Substitutions in a nanobody directed at the ATP synthase epsilon chain

The site on the ATP synthase epsilon chain from Negativicutes poses a mixed chemical problem. It consists largely of β-strands, on which nonpolar side chains lie among polar and charged ones. A binder must cover the former without stripping water from the latter and leaving them unpaired.

Target sequence: MATIKLEIVSPDKVVYSADIDMLIVRSTDGELGILPHHAPLVTGLVPHAMRVKMEGTEKLVAVGGGFMEVQPEKISVLASVAELPEDIDADRAP

Starting nanobody (VHH, 113 residues): DVQLVESGGGLVQPGGSLRLSCAASESIVGINIMAWYRQGPGEQRELVAVIFARGRIGYADSVKGRFTISRDNAKNMVYLLMSNLRPEDTAVYYCNRGYGGPWGQGTQVTVSS

Computed backbone of the complex, before any changes:
């Protein structure tokens, strides 16, 4: 089975880049699952934790909104803010 | 490193129009994502519009129907045409590439009667 390249970027950096088995996102029109060779699309993303599946594991990447472009072999995500959930779990400073 | 320079901002009355420009120091042909953001006083930076290399475009709901993003690969330019401007569009507007690029200086847009 093929993988699909995922690249999640913010203006400052590449937040996440890997070959993955599946991406699950929440778009403005609802939840989408993206597999390799998915038909081309562009959609807006609401704030949520994206689910990145690969080799029997799942990684979460929080995004504060953005846009996603899907091509058959590549997913590109532009996020205003993106971070890994372990980085989010720092207690809020008073 | 590509440098991005925003220009075209200014003071405009409600209902007016402005065209913002984003000049890139290098070719943008290979840059998949170009976007405009804005930041109002005391606010978080907000994604306004995106244009992908294949010409697909996304707009924030707050500007849809009023703003138009475009790119001119031959001139290494990205534009934001703003029409029917409202006071809530007042912000510093920033152009950015989607991959690892730094923020530019921005261009101030002020909509006031």
């Amino acid at each position: 089975m093929a993988t699909i390249k995922l690249e999640i970027v913010s203006p400052d950096k590449v937040v996440y880049s890997a070959d993955i088995d599946m991406l699950i996102v929440r778009s403005t029109d609802g939840e989408l699952g993206i597999l390799p060779h998915h038909a081309p699309l562009v959609t807006g993303l609401v704030p949520h934790a994206m689910r990145v599946k690969m080799e029997g594991t799942e990684k979460l990447v929080a995004v504060g909104g953005g846009f996603m472009e899907v091509q058959p072999e590549k997913i590109s995500v532009l996020a205003s803010v993106a971070e890994l959930p372990e980085d989010i779990d720092a207690d809020r400073a008073p | 490193d590509v440098q991005l320079v925003e220009s075209g901002g200014g003071l405009v009355q409600p209902g007016g129009s402005l065209r913002l420009s984003c000049a890139a120091s290098e070719s943008i042909v290979g840059i998949n994502i170009m976007a405009w953001y804005r930041q109002g006083p005391g606010e978080q930076r907000e994604l306004v519009a995106v244009i992908f290399a294949r010409g697909r475009i996304g707009y924030a709901d707050s500007v849809k129907g009023r703003f138009t993003i475009s790119r001119d690969n031959a001139k290494n330019m990205v534009y934001l045409l703003m029409s029917n401007l409202r006071p809530e569009d007042t912000a510093v507007y920033y152009c950015n590439r989607g991959y690892g690029g730094p923020w530019g200086q921005g261009t101030q847009v002020t909509v006031s009667s």

All structures and effects on binding described here come from computation, not experiment. Numbering is sequential along each chain and follows no antibody scheme. Substitutions are always in the binder, and each step modifies the running best.

In the starting model, binder I33, L47 and V50 meet target L78, and the latter two also meet target F67. Binder Y37 and W103, both framework residues, lie against target P11.

Step 1. In the N32H variant, predicted recognition of the target is poorer than in the running best. N32, in CDR1, forms a hydrogen bond to target S76. The variant cannot be placed reliably, but the bulkier imidazole may be unable to reproduce the amide's geometry. N32 stays.

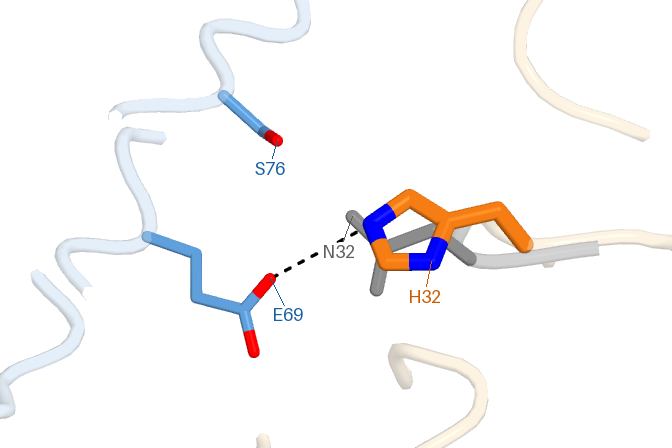
N32H near target E69 and S76, with the old side chain in gray, the new one in orange and target residues in blue. Each close-up shows one of several predicted models, with close polar atoms joined by dashes; the text follows the consensus of the predictions, so the two can differ.

Step 2. Judged against the running best, the R56L/R97Y variant's modelled hold on the target is looser. R56, in CDR2, rests against target P40 and V42, while R97, in CDR3, has no stable contact. The variant's binding mode is uncertain. Two positive charges are removed together, so neither substitution can be singled out, and both are dropped.

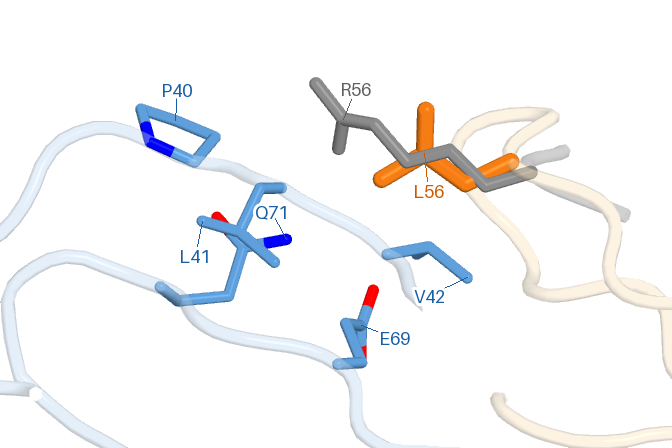
R56L with target P40, L41, V42, E69 and Q71.

Step 3. N96S is predicted to render the binder less potent at binding the target. N96, at the base of CDR3, only grazes target P11, and the variant has no dependable placement. Serine may be too short here, although so faint a contact explains little. N96 is retained.

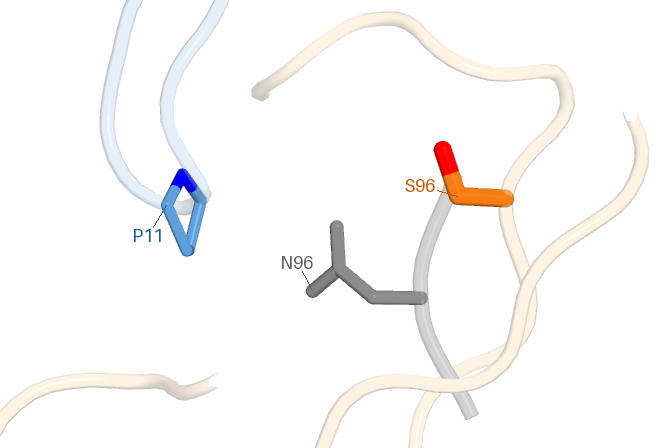
N96S beside target P11.

Step 4. The computed effect of F52S with G58T on target binding is unfavorable. In CDR2, F52 lies against target V42 and E69, and G58 skims target F67. The variant's position is unresolved. Loss of the aromatic surface and crowding by threonine are both plausible causes, and the pair is discarded.

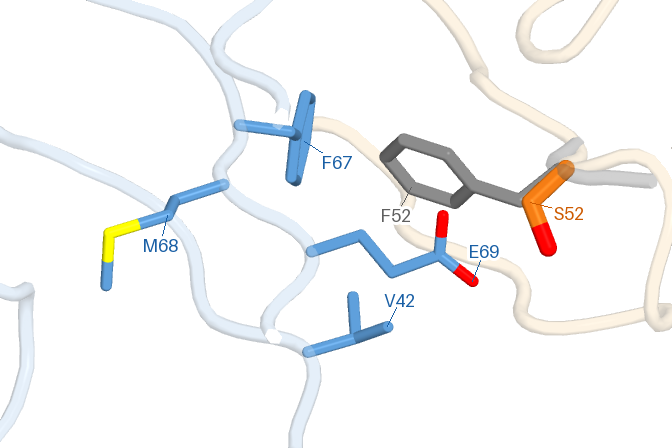
F52S, with the variant laid onto the earlier design's pose, near target V42, F67, M68 and E69.

Step 5. In terms of binding the target, F52L with P102F presumably makes the binder inferior to the running best. The model again fails to settle on a placement. Leucine is nonpolar but lacks the flat face that F52 offers target V42 and E69. P102, in CDR3, has no lasting contact, yet replacing it could alter the loop. Neither substitution is kept.

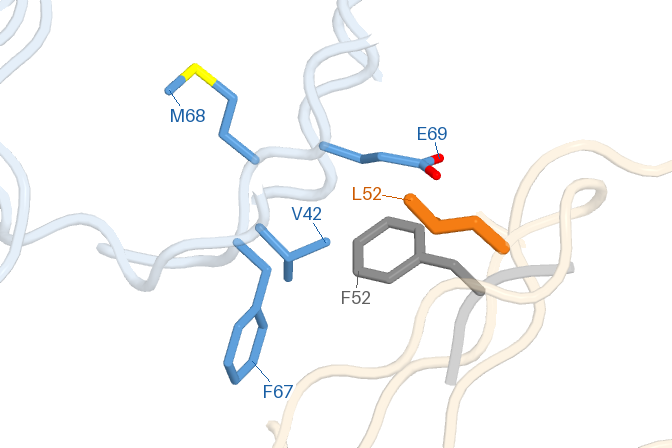
F52L among target V42, F67, M68 and E69.

Step 6. In the F52E/P102A variant, recognition of the target is predicted to be poorer than in the running best. No trustworthy arrangement emerges. Glutamate at 52 would put a negative charge beside target E69 and cover target V42 poorly, though the lost proline may also contribute. The running best is unchanged.

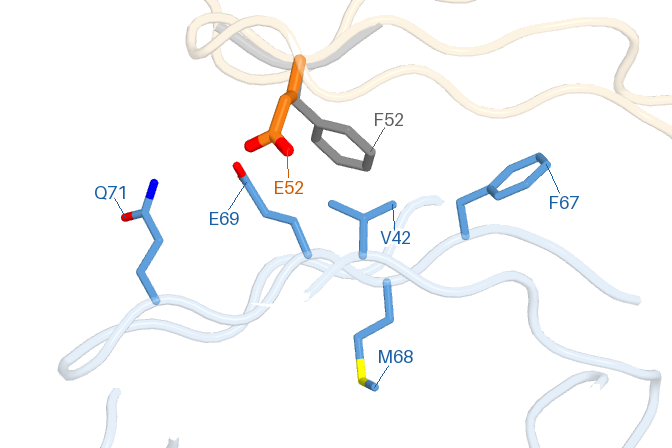
F52E, with the variant superposed on the earlier design's pose, near target V42, F67, M68, E69 and Q71.

Step 7. Judged against the running best, the Y59F variant's modelled hold is neither appreciably firmer nor looser. Either ring at this CDR2 position brushes target F67, so the hydroxyl appears to contribute little. Y59 remains.

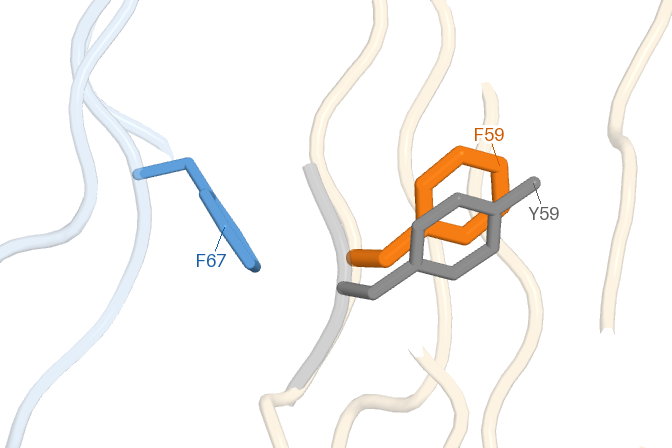
Y59F beside target F67.

Step 8. Y99G renders the binder more potent at binding the target, according to the prediction. Y99, in CDR3, leans on target V9 and V14. Glycine gives up those contacts and forms a backbone-to-backbone hydrogen bond with target S10. Removing the side chain probably lets the loop approach the strand closely enough to pair with it. The variant becomes the running best.

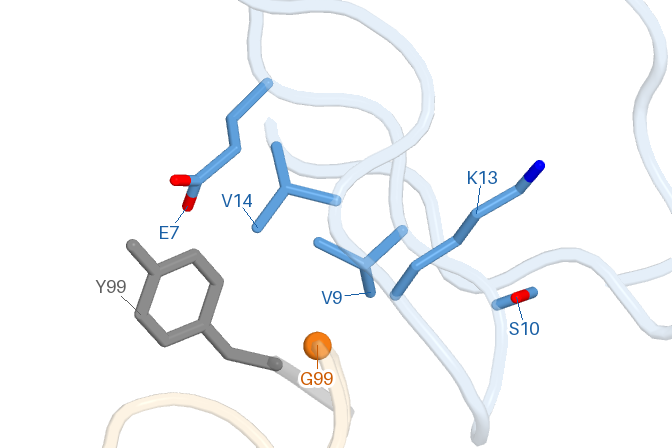
Y99G with target E7, V9, S10, K13 and V14.

Step 9. The computed effect of F52K on target binding is strongly unfavorable. The contacts of F52 with target V42 and E69 give way to an ill-defined binding mode. Lysine could in principle pair with E69, but this isolated substitution suggests that a flexible, charged chain cannot replace the ring. F52 stays.

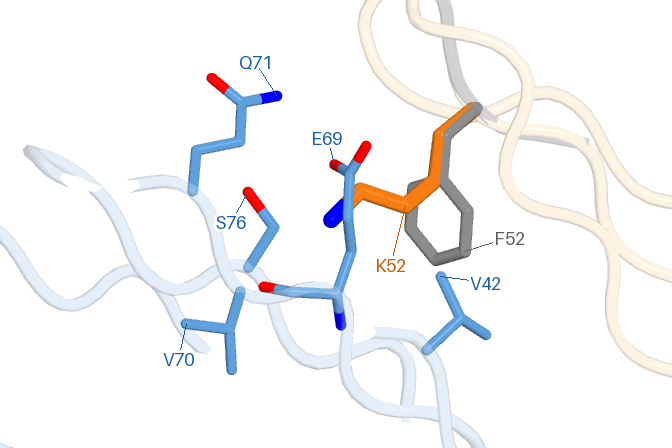
F52K, with the variant laid onto the earlier design's pose, near target V42, E69, V70, Q71 and S76.

Step 10. In terms of predicted binding, A53S with R54S makes the binder superior to the running best. CDR2 position 53 has no stable contact before or after. R54 lies against target Q71, whereas S54 forms a hydrogen bond to target E69. Binder R56 also gains a close contact and a salt bridge with E69. The short serine may leave room for both residues to engage the carboxylate. Both substitutions are carried forward.

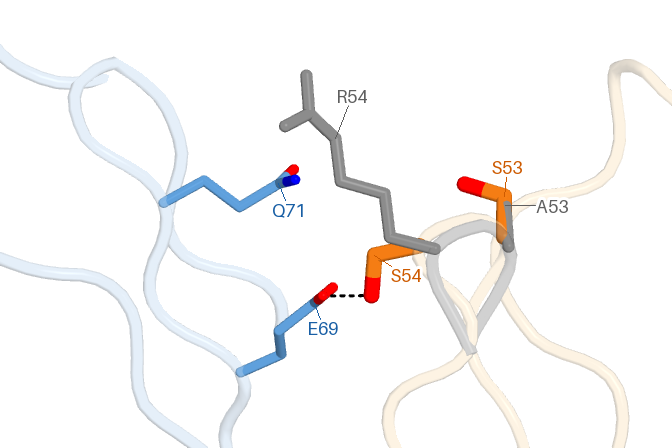
R54S and A53S with target E69 and Q71.

Step 11. In the R56K/G99S variant, predicted recognition of the target is far poorer than in the running best. K56 touches target P40 and V42 but loses the arginine's contact and salt bridge with target E69. S99 meets target V9 but lacks the backbone bond to target S10. Polar interactions thus vanish at two places, and their shares of the decline cannot be separated. The pair is dropped.

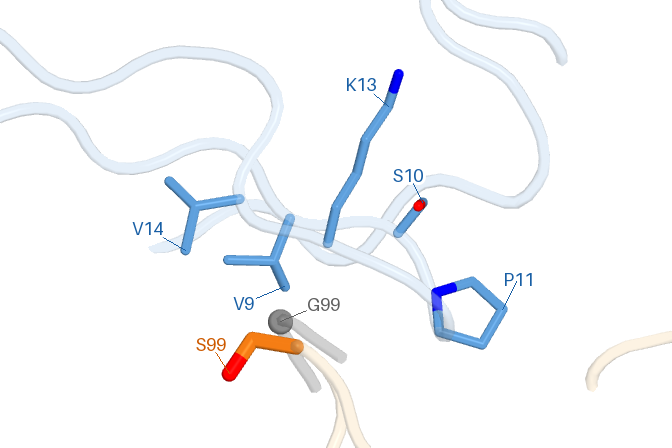
G99S with target V9, S10, P11, K13 and V14.

Step 12. Judged against the running best, the M34L variant's computed hold is essentially unchanged. Neither residue at this CDR1 position contacts the target consistently, in keeping with a neutral exchange of similar nonpolar side chains. M34 remains.

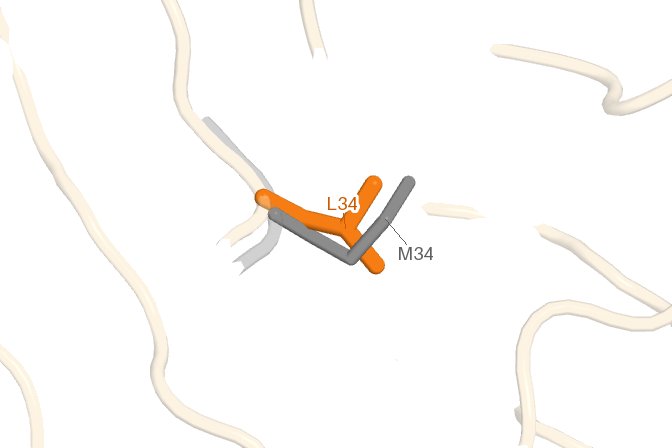
M34L, with no target residue close enough to be drawn.

Step 13. F52Y with N96M is expected to render the binder less potent at binding the target. F52 at this stage contacts target V42, E69 and S76. Tyrosine keeps the last two and adds hydrogen bonding to the target backbone at F67 and S76, but loses V42. M96 retains the contact N96 now makes with target P11 and also reaches target L78. The added contacts may not offset the loss of V42, or methionine may fit poorly. Neither is adopted.

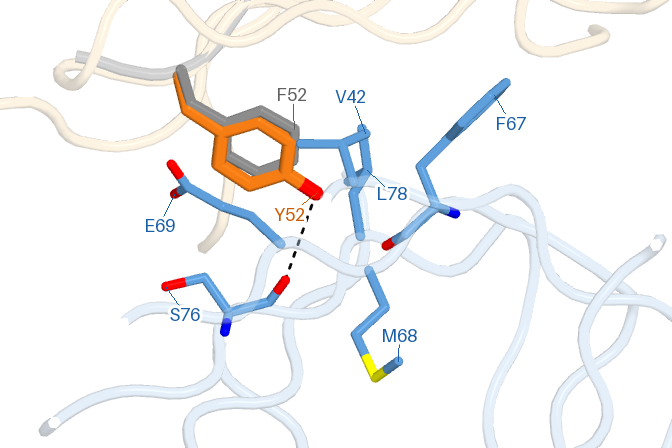
F52Y among target V42, F67, M68, E69, S76 and L78.

Step 14. I57T has no appreciable computed effect on target binding. Both β-branched residues make only glancing contact with target V42, so polarity at this CDR2 position seems to matter little. I57 is retained.

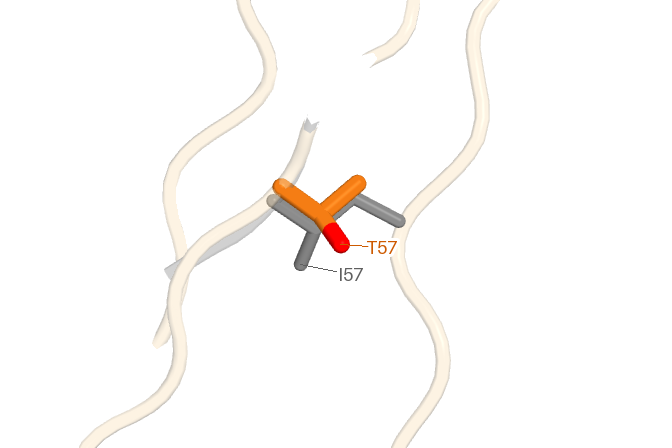
I57T, with no target residue near enough to be shown.

Step 15. In terms of binding the target, S54R presumably makes the binder inferior to the running best. The restored arginine contacts and hydrogen-bonds to target Q71, but the bond from position 54 to target E69 disappears, as does the packing of binder R56 against E69. Because S53 is still present, this reversal supports S54 as a source of the gain in step 10, with E69 apparently the more useful partner. S54 stays.

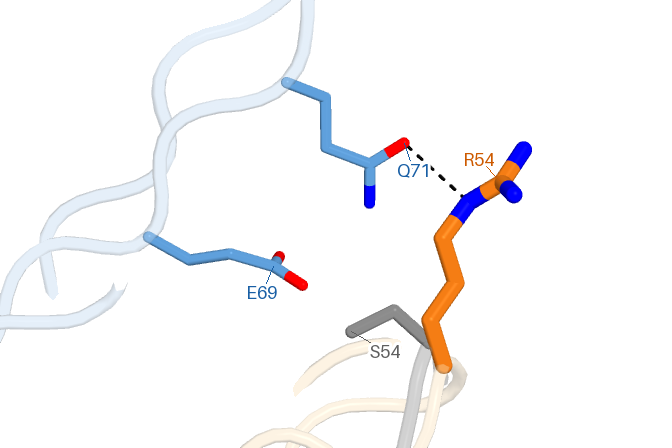
S54R with target E69 and Q71.

Step 16. In the Y59T/N96Q variant, predicted recognition of the target is improved over the running best. T59 grazes target F67 as tyrosine does, and Q96 rests against target P11 as asparagine does. These unchanged contacts do not explain the gain, and neither substitution is tested alone. Both enter the running best.

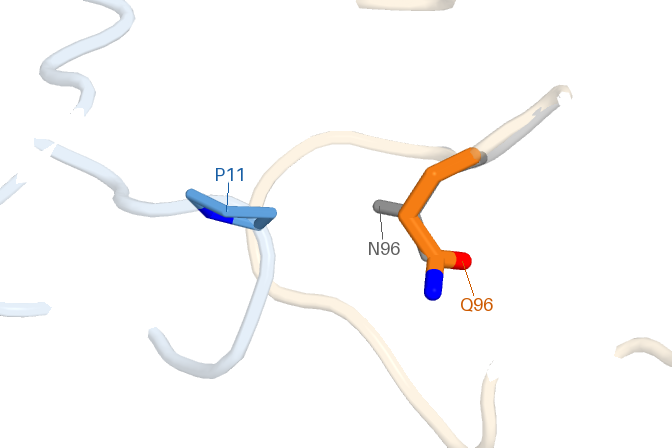
N96Q beside target P11.

Step 17. Judged against the running best, the V50L/G99L variant's modelled hold is much looser. L50, in CDR2, keeps the valine's contacts with target F67 and L78. L99 lies against target K13 and V14, and the backbone bond to target S10 is lost. As with tyrosine and serine, a side chain at 99 seems to obstruct that pairing, although crowding at 50 may add to the decline. Both are discarded.

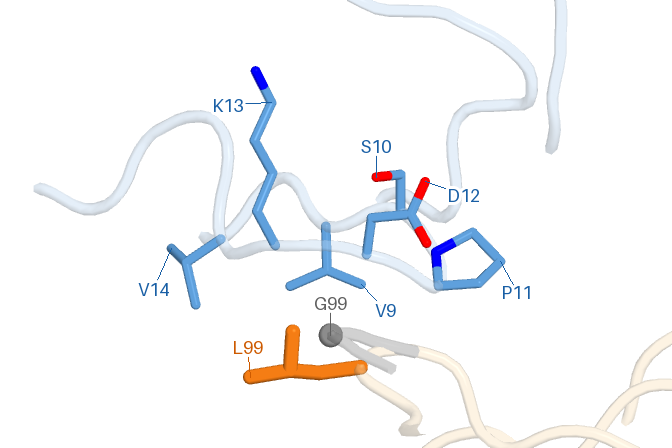
G99L with target V9, S10, P11, D12, K13 and V14.

Step 18. I33L with G58A is predicted to render the binder less potent at binding the target. In CDR1, L33 contacts target L78 as isoleucine does. G58 lightly touches target V42 and F67, whereas A58 presses on F67, and binder F52 loses its contact with V42. The added methyl may shift CDR2, but an effect of L33 is not excluded. The running best stands.

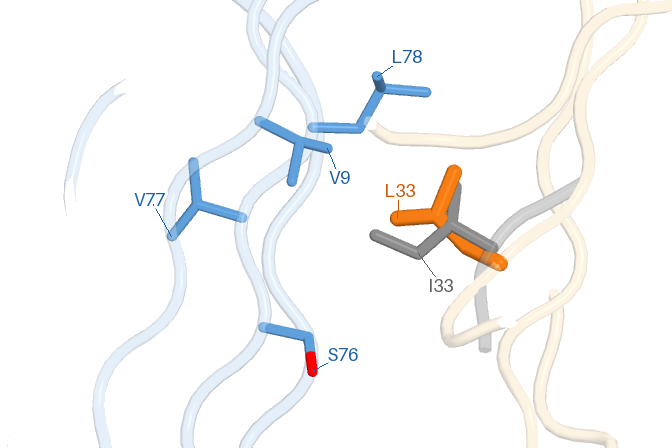
I33L with target V9, S76, V77 and L78.

Step 19. The computed effect of G100S on target binding is unfavorable. Both residues at this CDR3 position form a backbone-to-backbone hydrogen bond with target P11, and in the variant binder Q96 gains a bond to the P11 backbone. The contacts therefore do not account for the decline; the loop may prefer a conformation more accessible to glycine. G100 is kept.

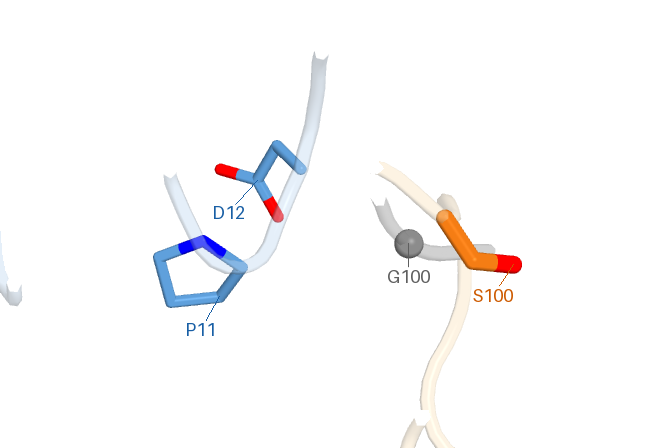
G100S with target P11 and D12.

The best design overall is that of step 16, which carries A53S, R54S, Y59T, N96Q and Y99G. It is predicted to bind far better than the starting nanobody, and its interface is modelled with confidence.

Final sequence: DVQLVESGGGLVQPGGSLRLSCAASESIVGINIMAWYRQGPGEQRELVAVIFSSGRIGTADSVKGRFTISRDNAKNMVYLLMSNLRPEDTAVYYCQRGGGGPWGQGTQVTVSS

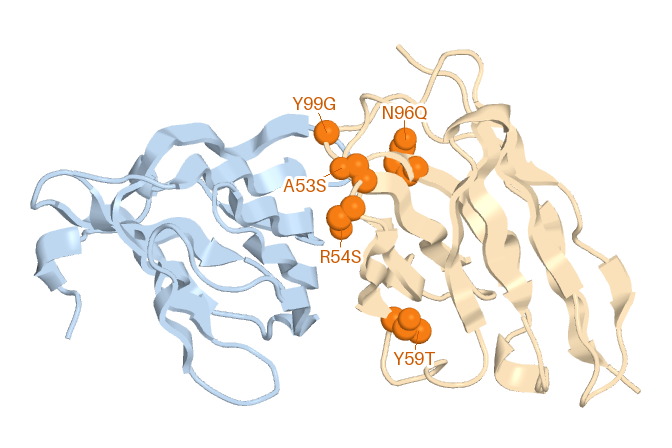
The final complex, with the target in pale blue, the binder in pale orange and the side chains that differ from the start as orange spheres.

The predictions favor a binder that covers the target's nonpolar surface, with I33, L47 and V50 over target L78 and F67, and Y37, W103 and Q96 around target P11. They favor phenylalanine at 52, against target V42, E69 and S76. Every variant that replaces it fares worse, although only lysine is tested alone.

At the polar positions, the predictions favor asparagine at 32 for target S76 and a small hydrogen-bond donor, serine, at 54 for target E69. Arginine at 56 is worth keeping on weaker evidence: it is replaced only in double substitutions, and the final model shows its contact with target V42 but not the earlier salt bridge. In CDR3, glycines at 99 and 100 are favored, with their backbone bonded to that of target S10 and P11.

The predictions argue against side chains at 99 and 100, charge at 52, arginine at 54 and, less certainly, added bulk at 58. Conservative changes at 34, 57 and 59 appear tolerated. Extra contacts do not by themselves improve predicted binding, which seems to depend more on a close backbone approach and well-placed polar groups beside the nonpolar patch.